Client: What surface of the target does the binder cover?

Consultant: A patch of strands and adjoining loops on an immunoglobulin domain-containing protein from Butyricimonas, with a mix of hydrophobic and charged side chains. The binder is a nanobody.

Client: Here is the target sequence: MKKKILFVLVLFFMLAGFDGESRIVEHNGVNLQERFSVDYEAPEIVEKPKVRVSESGNLITMEVRFKGNPAPSVTWYHNLREIIDNAGDRYTIRVFADDYGTITTVLEIENPGLEDDGFYKIRLKNKAGETTATIRLAFGEEV

And the starting nanobody: EVQLVESGGGLVQAGGSLRLSCVASGIDISDDMMAWYRQPPGNERDWVATILLDLTSYADSVKGRFTVSRDNAKNTLYLQMNSLEPEDTATYYCWDDDHEIWGQGTLVTVSS

Predicted complex (target, then binder):
């Protein structure tokens, strides 16, 4: 009997609001003021993250869709430890964008077990700010 | 000033119990992802437990013996440690993941 994922809780933290405000910038000993405003956008998660378990239970997929300009960096954590792509060939991290500027990241966990129980955090960061989402993945017996 | 201050460490016999406290000031930790870490003598800092809201997760080595909890009215994170073993000897640190702040640590020594 395979253990069933007991619950998934997705939490957002509101964007703290780093912006591209004009300021005097020291560069090679010369003061430069940023005069050209590119429409920088802090990362924004645009829909509730999705968690899927394959019918066999051998694959868990966590999907987060977001926007941001410049394209945000993506970091995934398990219990506050950074997940390294393809570490032990069980974790795969994918990032891709559509034609409309929405970016998708996917964490795939192959052959999930009790060691994969815990908190999964995604951190999205660019020069304009950062945002996070947290997923609690718990394992238990099906009633 | 924003800080986390751990307390409650000390010398305890194997099989005993201790409760560690982490008092936050300058920030409200009620909705933060908080964790306990420990650093055994001469070793790297290891993850022990995490709490977010009322949800918890534990390292395998402490499951069933340690309990992380939070008292939001006191802005304090706790680690209840039961059935202590000599291998639990370490400096214990509180971490606020949202604010990226470490405490200064409290030493726990478990004697055989």
């Amino acid at each position: 009997m395979k253990k069933k994922i007991l619950f998934v809780l997705v939490l957002f933290f509101m964007l703290a609001g780093f912006d591209g405000e004009s300021r005097i910038v020291e560069h090679n000993g010369v003061n430069l003021q940023e005069r050209f405003s590119v429409d920088y956008e802090a990362p924004e998660i645009v829909e509730k993250p999705k968690v899927r378990v394959s019918e066999s239970g051998n694959l868990i997929t966590m999907e987060v869709r977001f926007k941001g300009n410049p394209a945000p960096s993506v970091t995934w954590y398990h219990n506050l430890r950074e997940i390294i792509d393809n570490a032990g060939d069980r974790y795969t991290i994918r990032v891709f964008a559509d034609d409309y500027g929405t970016i998708t990241t996917v964490l795939e966990i192959e052959n999930p077990g009790l060691e994969d129980d815990g908190f999964y955090k995604i951190r999205l960061k660019n020069k304009a700010g950062e945002t996070t989402a947290t997923i609690r993945l718990a394992f238990g017996e099906e009633v | 000033e924003v800080q986390l201050v751990e307390s409650g460490g000390g010398l305890v016999q194997a099989g005993g119990s201790l409760r560690l406290s982490c008092v936050a000031s300058g920030i409200d930790i009620s909705d933060d992802m908080m964790a306990w870490y420990r650093q055994p003598p001469g070793n790297e800092r290891d993850w022990v437990a995490t709490i977010l809201l009322d949800l918890t997760s534990y390292a395998d080595s402490v499951k069933g013996r340690f309990t992380v909890s939070r008292d939001n009215a006191k802005n304090t994170l706790y680690l209840q440690m039961n059935s202590l073993e000599p291998e639990d000897t370490a400096t214990y640190y509180c971490w606020d993941d949202d604010h990226e702040i470490w405490g200064q640590g409290t030493l726990v020594t478990v004697s055989s």

How do they meet?

Consultant: All structures and binding effects here are predictions, not experimental findings. The binder's M33 in CDR1 and T50, L52, L55 and S57 in CDR2 surround target F119. In CDR3, D97 and E100 form salt bridges with target K121 and R123, respectively.

Client: Is the binder replacement S57->V beneficial, detrimental or neutral?

Consultant: Strongly detrimental, by prediction. Serine hydrogen-bonds to target N79 and rests against F119, whereas the variant has no reliable pose. Losing the hydroxyl may matter in this setting. The starting design remains the current lead.

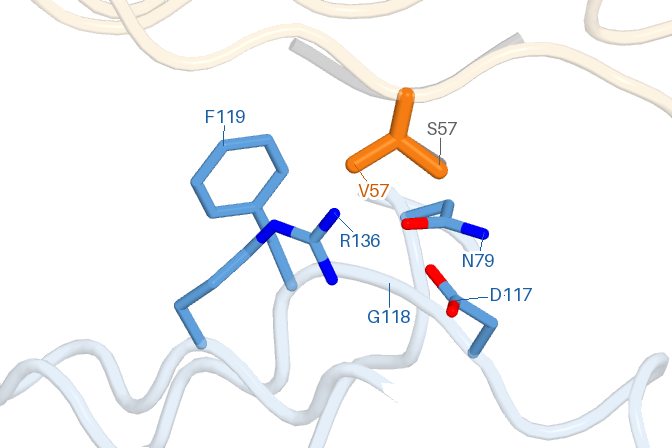
S57->V, with the old side chain gray, the new one orange, and target residues including N79 and F119 blue. Throughout, dashed lines are the polar contacts of just the one model drawn; some don't hold up in repeat predictions, and the text doesn't count them.

Client: Can the variant with L52->E and L55->F out-bind the current lead?

Consultant: No, it is predicted to fall far short. The two leucines cover target F7, L9, L11, F119, T134 and R136, and no convincing complex emerges after the change. Either added charge or added bulk could be responsible.

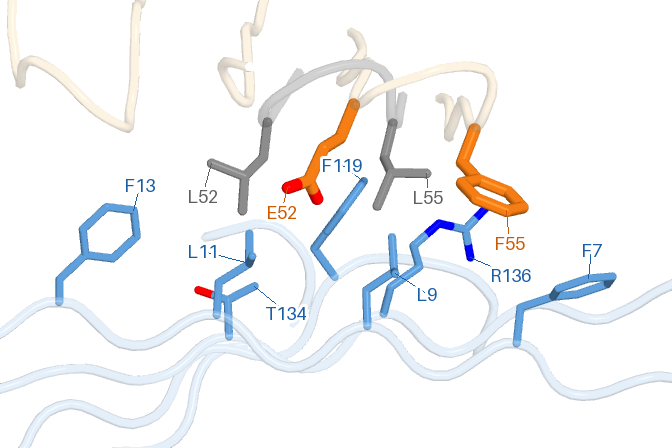
L52->E and L55->F near target L9, L11, F119 and R136.

Client: If built, would a variant with L52->G and S57->R beat the current lead?

Consultant: Probably not; they are predicted to be about even. Glycine gives up the leucine's contacts, while arginine forms a salt bridge with target D117. The pose shifts, and binder Y37 and T50 gain hydrogen bonds to the target backbone. Gains may offset losses, and neither replacement is kept.

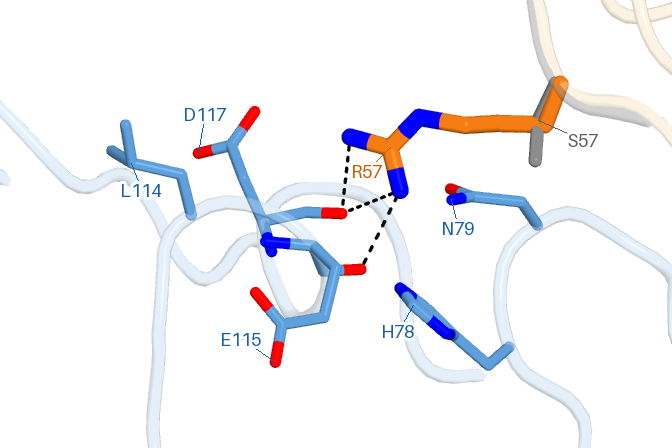
S57->R near target N79 and D117, with the old binder laid onto the new pose.

Client: How do D97->W and E100->Y together change affinity?

Consultant: They are expected to lower it sharply. Aromatic rings cannot reproduce the salt bridges to target K121 and R123, which may be why no dependable pose is found.

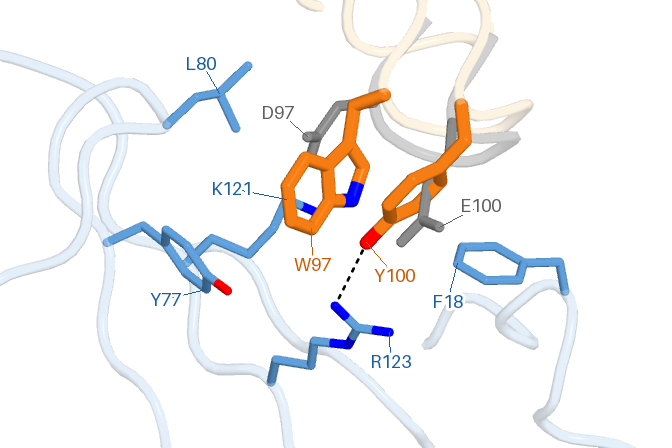
D97->W and E100->Y beside target L80, K121 and R123.

Client: How should S57->R with D98->Y rank against the current lead?

Consultant: Below it in predicted binding. Arginine again pairs with target D117, but here also lies near the positive R136. Binder position 98 loses its contact with target F13, and binder L52 loses target L11 and T134. The cost cannot be assigned to one replacement.

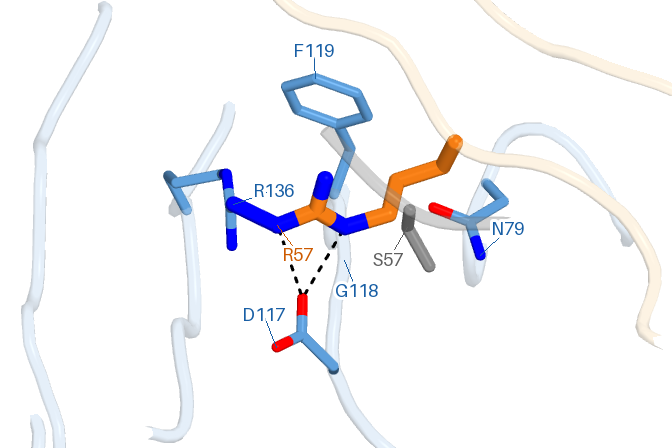
S57->R among target N79, D117, F119 and R136.

Client: Is the S57->D variant a weaker or stronger partner?

Consultant: Much weaker, the predictions suggest. Serine's contacts with target N79 and F119 give way to an uncertain pose. Repulsion from nearby target D117 is one possible cause.

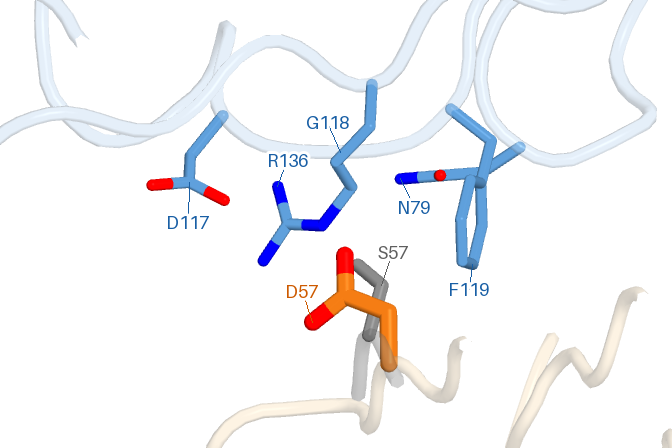
S57->D beside target N79, D117 and F119.

Client: Which label fits D97->Y: beneficial, detrimental or neutral?

Consultant: Detrimental, with a large predicted loss. Aspartate touches target L80 and pairs with K121; with tyrosine, the binder cannot be placed reliably. This single replacement suggests that the small acidic side chain matters in its own right.

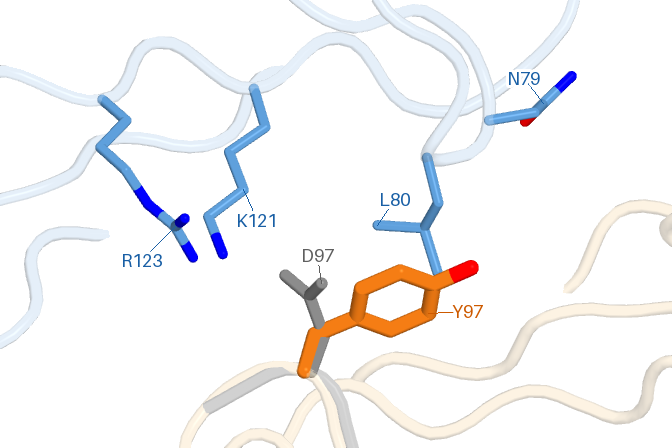
D97->Y near target L80 and K121, with the variant laid onto the earlier pose.

Client: Can the T50->L variant out-bind the current lead?

Consultant: Yes, it is predicted to. Threonine contacts only target F119, while leucine also reaches N79 and L80, plausibly filling the space between them with nonpolar surface. Binder E100 also loses a close approach to the like-charged target E130. This variant becomes the current lead.

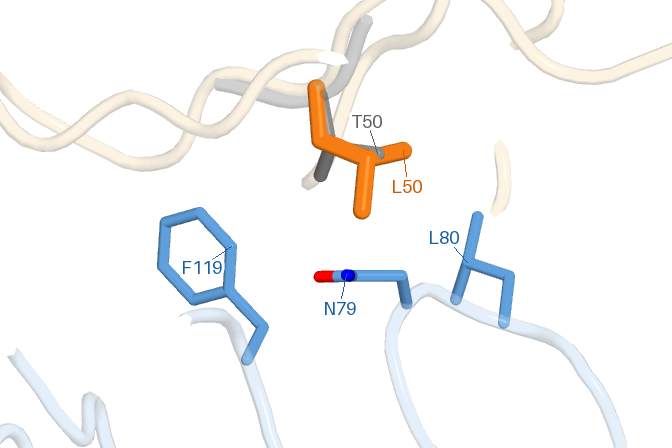
T50->L with target N79, L80 and F119.

Client: Supposing D97->H were built on that lead, would it bind better?

Consultant: Probably not; its computed binding falls far short. Histidine lacks the negative charge that pairs with target K121, and no trustworthy pose remains.

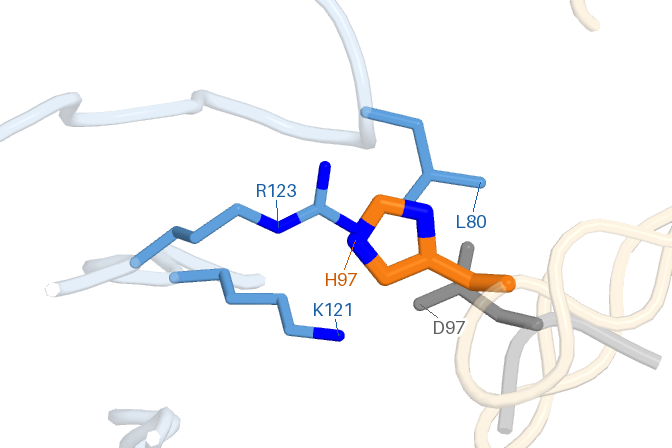
D97->H beside target L80, K121 and R123.

Client: What do L50->R and D97->G do to affinity?

Consultant: They greatly lower predicted affinity. The pair removes both the leucine against target L80 and F119 and the salt bridge to K121. The pose is unresolved, and either loss could contribute.

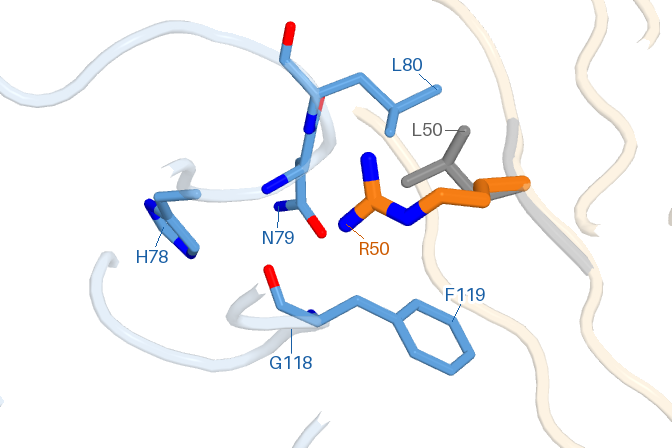
L50->R near target N79, L80 and F119, with the variant laid onto the earlier pose.

Client: Where does D97->Y rank now that the current lead carries L50?

Consultant: Far below the lead, as modelled. The link to target K121 is again removed and the pose is uncertain, so the extra packing from binder L50 apparently cannot compensate.

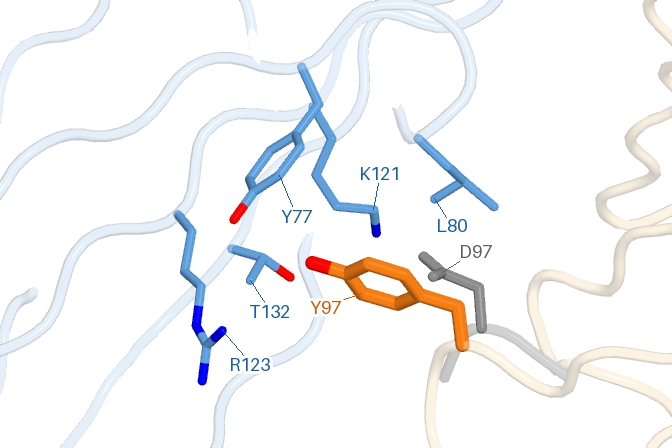
D97->Y among target Y77, L80, K121 and R123.

Client: Do L53->Y and L55->Q make a weaker or stronger partner?

Consultant: Stronger, according to the predictions. In the current lead, binder L53 no longer has a steady target contact, and tyrosine gains none. Glutamine lies against target F119 and R136, just as leucine does. A polar amide may suit that arginine, but the contacts do not explain the gain. Both replacements are carried forward.

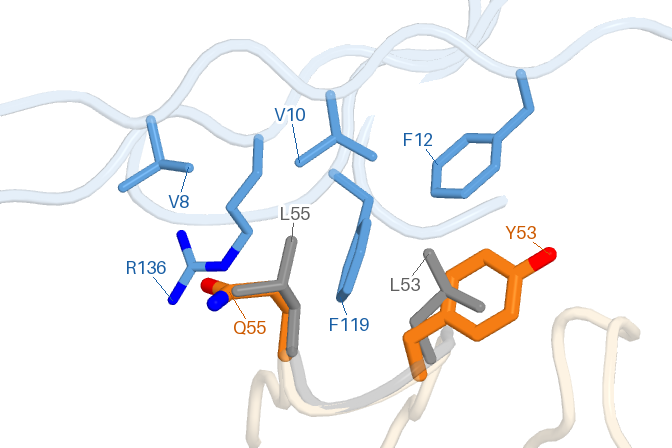
L53->Y and L55->Q with target F12, F119 and R136.

Client: Would you call L50->F beneficial, detrimental or neutral?

Consultant: Heavily detrimental to modelled binding. Phenylalanine touches the same target residues as leucine, N79, L80 and F119, and binder Q55 even gains target F7. The ring may fit poorly, though the contacts alone do not show why.

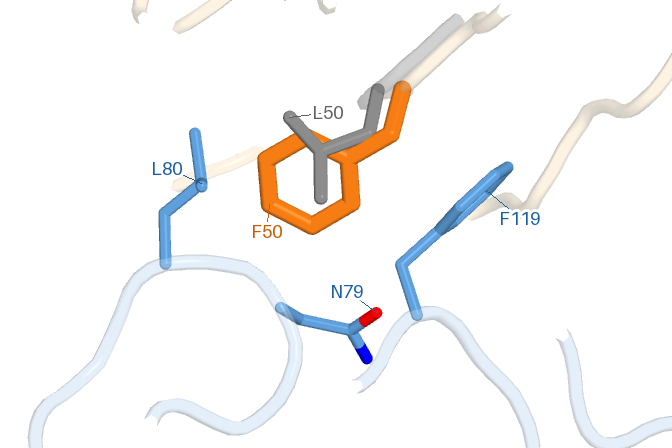
L50->F with target N79, L80 and F119.

Client: Can L50->R with Y53->Q out-bind the current lead?

Consultant: No, it is expected to fall far short, and it has no credible pose. Binder Y53 has no steady contact to lose, so a charge beside target L80 and F119 is the likelier cause, although arginine is not tested alone.

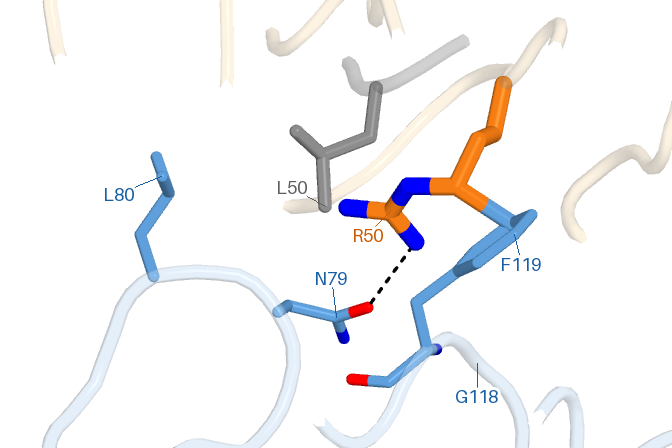
L50->R beside target N79, L80, G118 and F119.

Client: Assuming the Y53->E variant were built, would it beat the current lead?

Consultant: Probably not; predicted binding is about even. Where tyrosine has no steady contact, glutamate just grazes target L11. Binder D46 gains a salt bridge to target R81, and binder Q55 reaches target F7 and L11, without evident net benefit. The tyrosine stays.

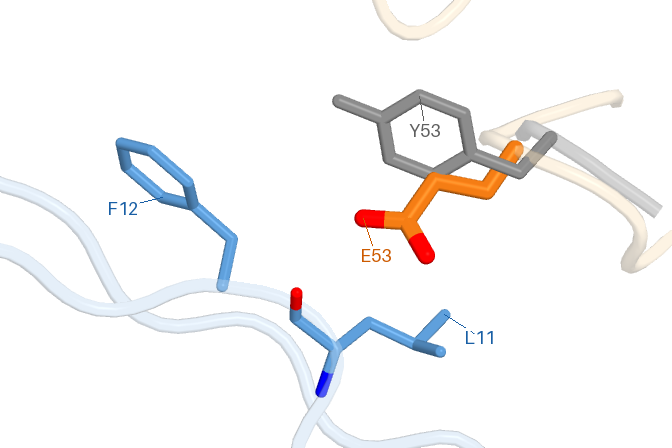
Y53->E near target L11 and F12.

Client: How does D97->K change affinity?

Consultant: It lowers computed affinity steeply, leaving no reliable pose. Lysine puts a positive charge where aspartate pairs with target K121, presumably turning attraction into repulsion.

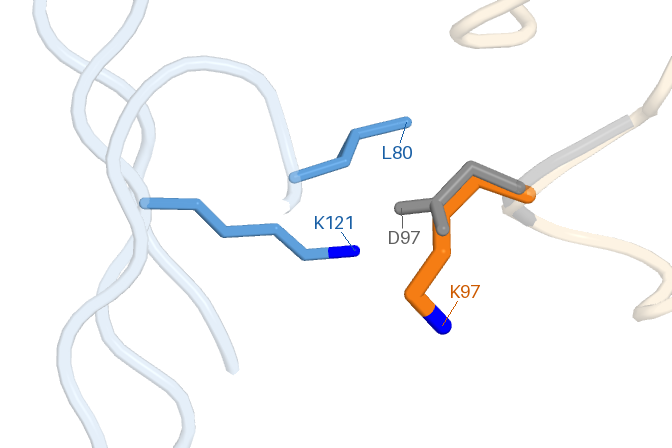
D97->K near target L80 and K121, with the variant laid onto the earlier pose.

Client: How should T56->R with S57->V rank against the current lead?

Consultant: Above it in predicted binding, so both are kept. Binder position 56 loses its backbone hydrogen bond to target R136, and the arginine only brushes that residue and F119. Valine gives up serine's hydrogen bond to target N79 but nestles against G118 and F119. Binder M33 loses target L80, while the framework engages: Y37 meets target L80, D46 pairs with target R81, and W47 hydrogen-bonds to the backbone of target N79. Since S57->V alone fares badly in the starting design, its effect seems to depend on T56->R, the earlier replacements, or both.

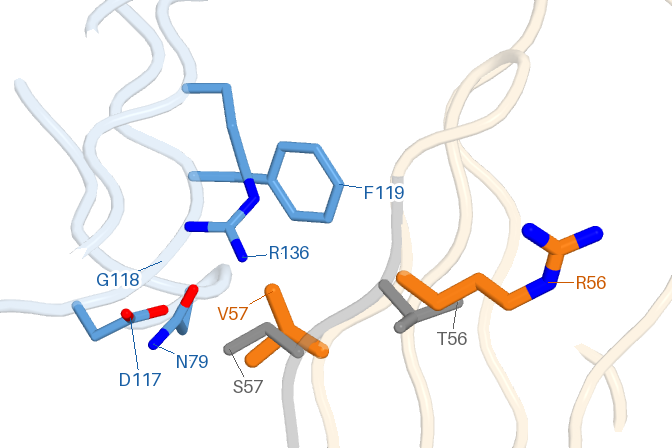
T56->R and S57->V with target N79, G118, F119 and R136.

Client: Which design is best overall?

Consultant: The one carrying T50->L, L53->Y, L55->Q, T56->R and S57->V. It is predicted to bind far better than the start, with a confidently modelled interface.

Its sequence is: EVQLVESGGGLVQAGGSLRLSCVASGIDISDDMMAWYRQPPGNERDWVALILYDQRVYADSVKGRFTVSRDNAKNTLYLQMNSLEPEDTATYYCWDDDHEIWGQGTLVTVSS

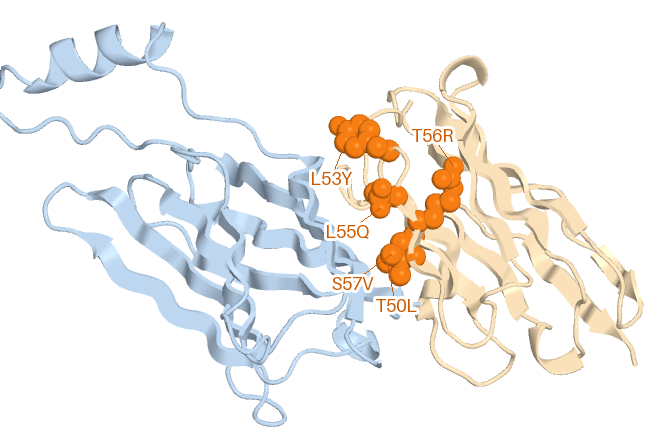
The whole final complex, with the target pale blue, the binder pale orange, and side chains that differ from the start as orange spheres.

Client: What does this target want from a binder?

Consultant: The predictions favor close packing around target F119, supplied by binder M33, L50, L52, Q55 and V57. Position 50 does best with leucine, a medium-sized aliphatic side chain that also reaches target L80. In the final complex, binder Q55 adds a hydrogen bond to target R136, and binder Y53 rests on target L11, though position 53 also tolerates glutamate. The framework's aromatic Y37 and W47 and acidic D46 hold the target loop from N79 to R81.

They also favor acidic side chains facing target K121 and R123, namely binder D97 and E100. The evidence is strongest for D97, since every variant replacing it fares far worse. Avoid losing that aspartate, placing phenylalanine or probably arginine at binder position 50, or placing aspartate at 57. Valine at 57 is favored only in the company of the other retained replacements.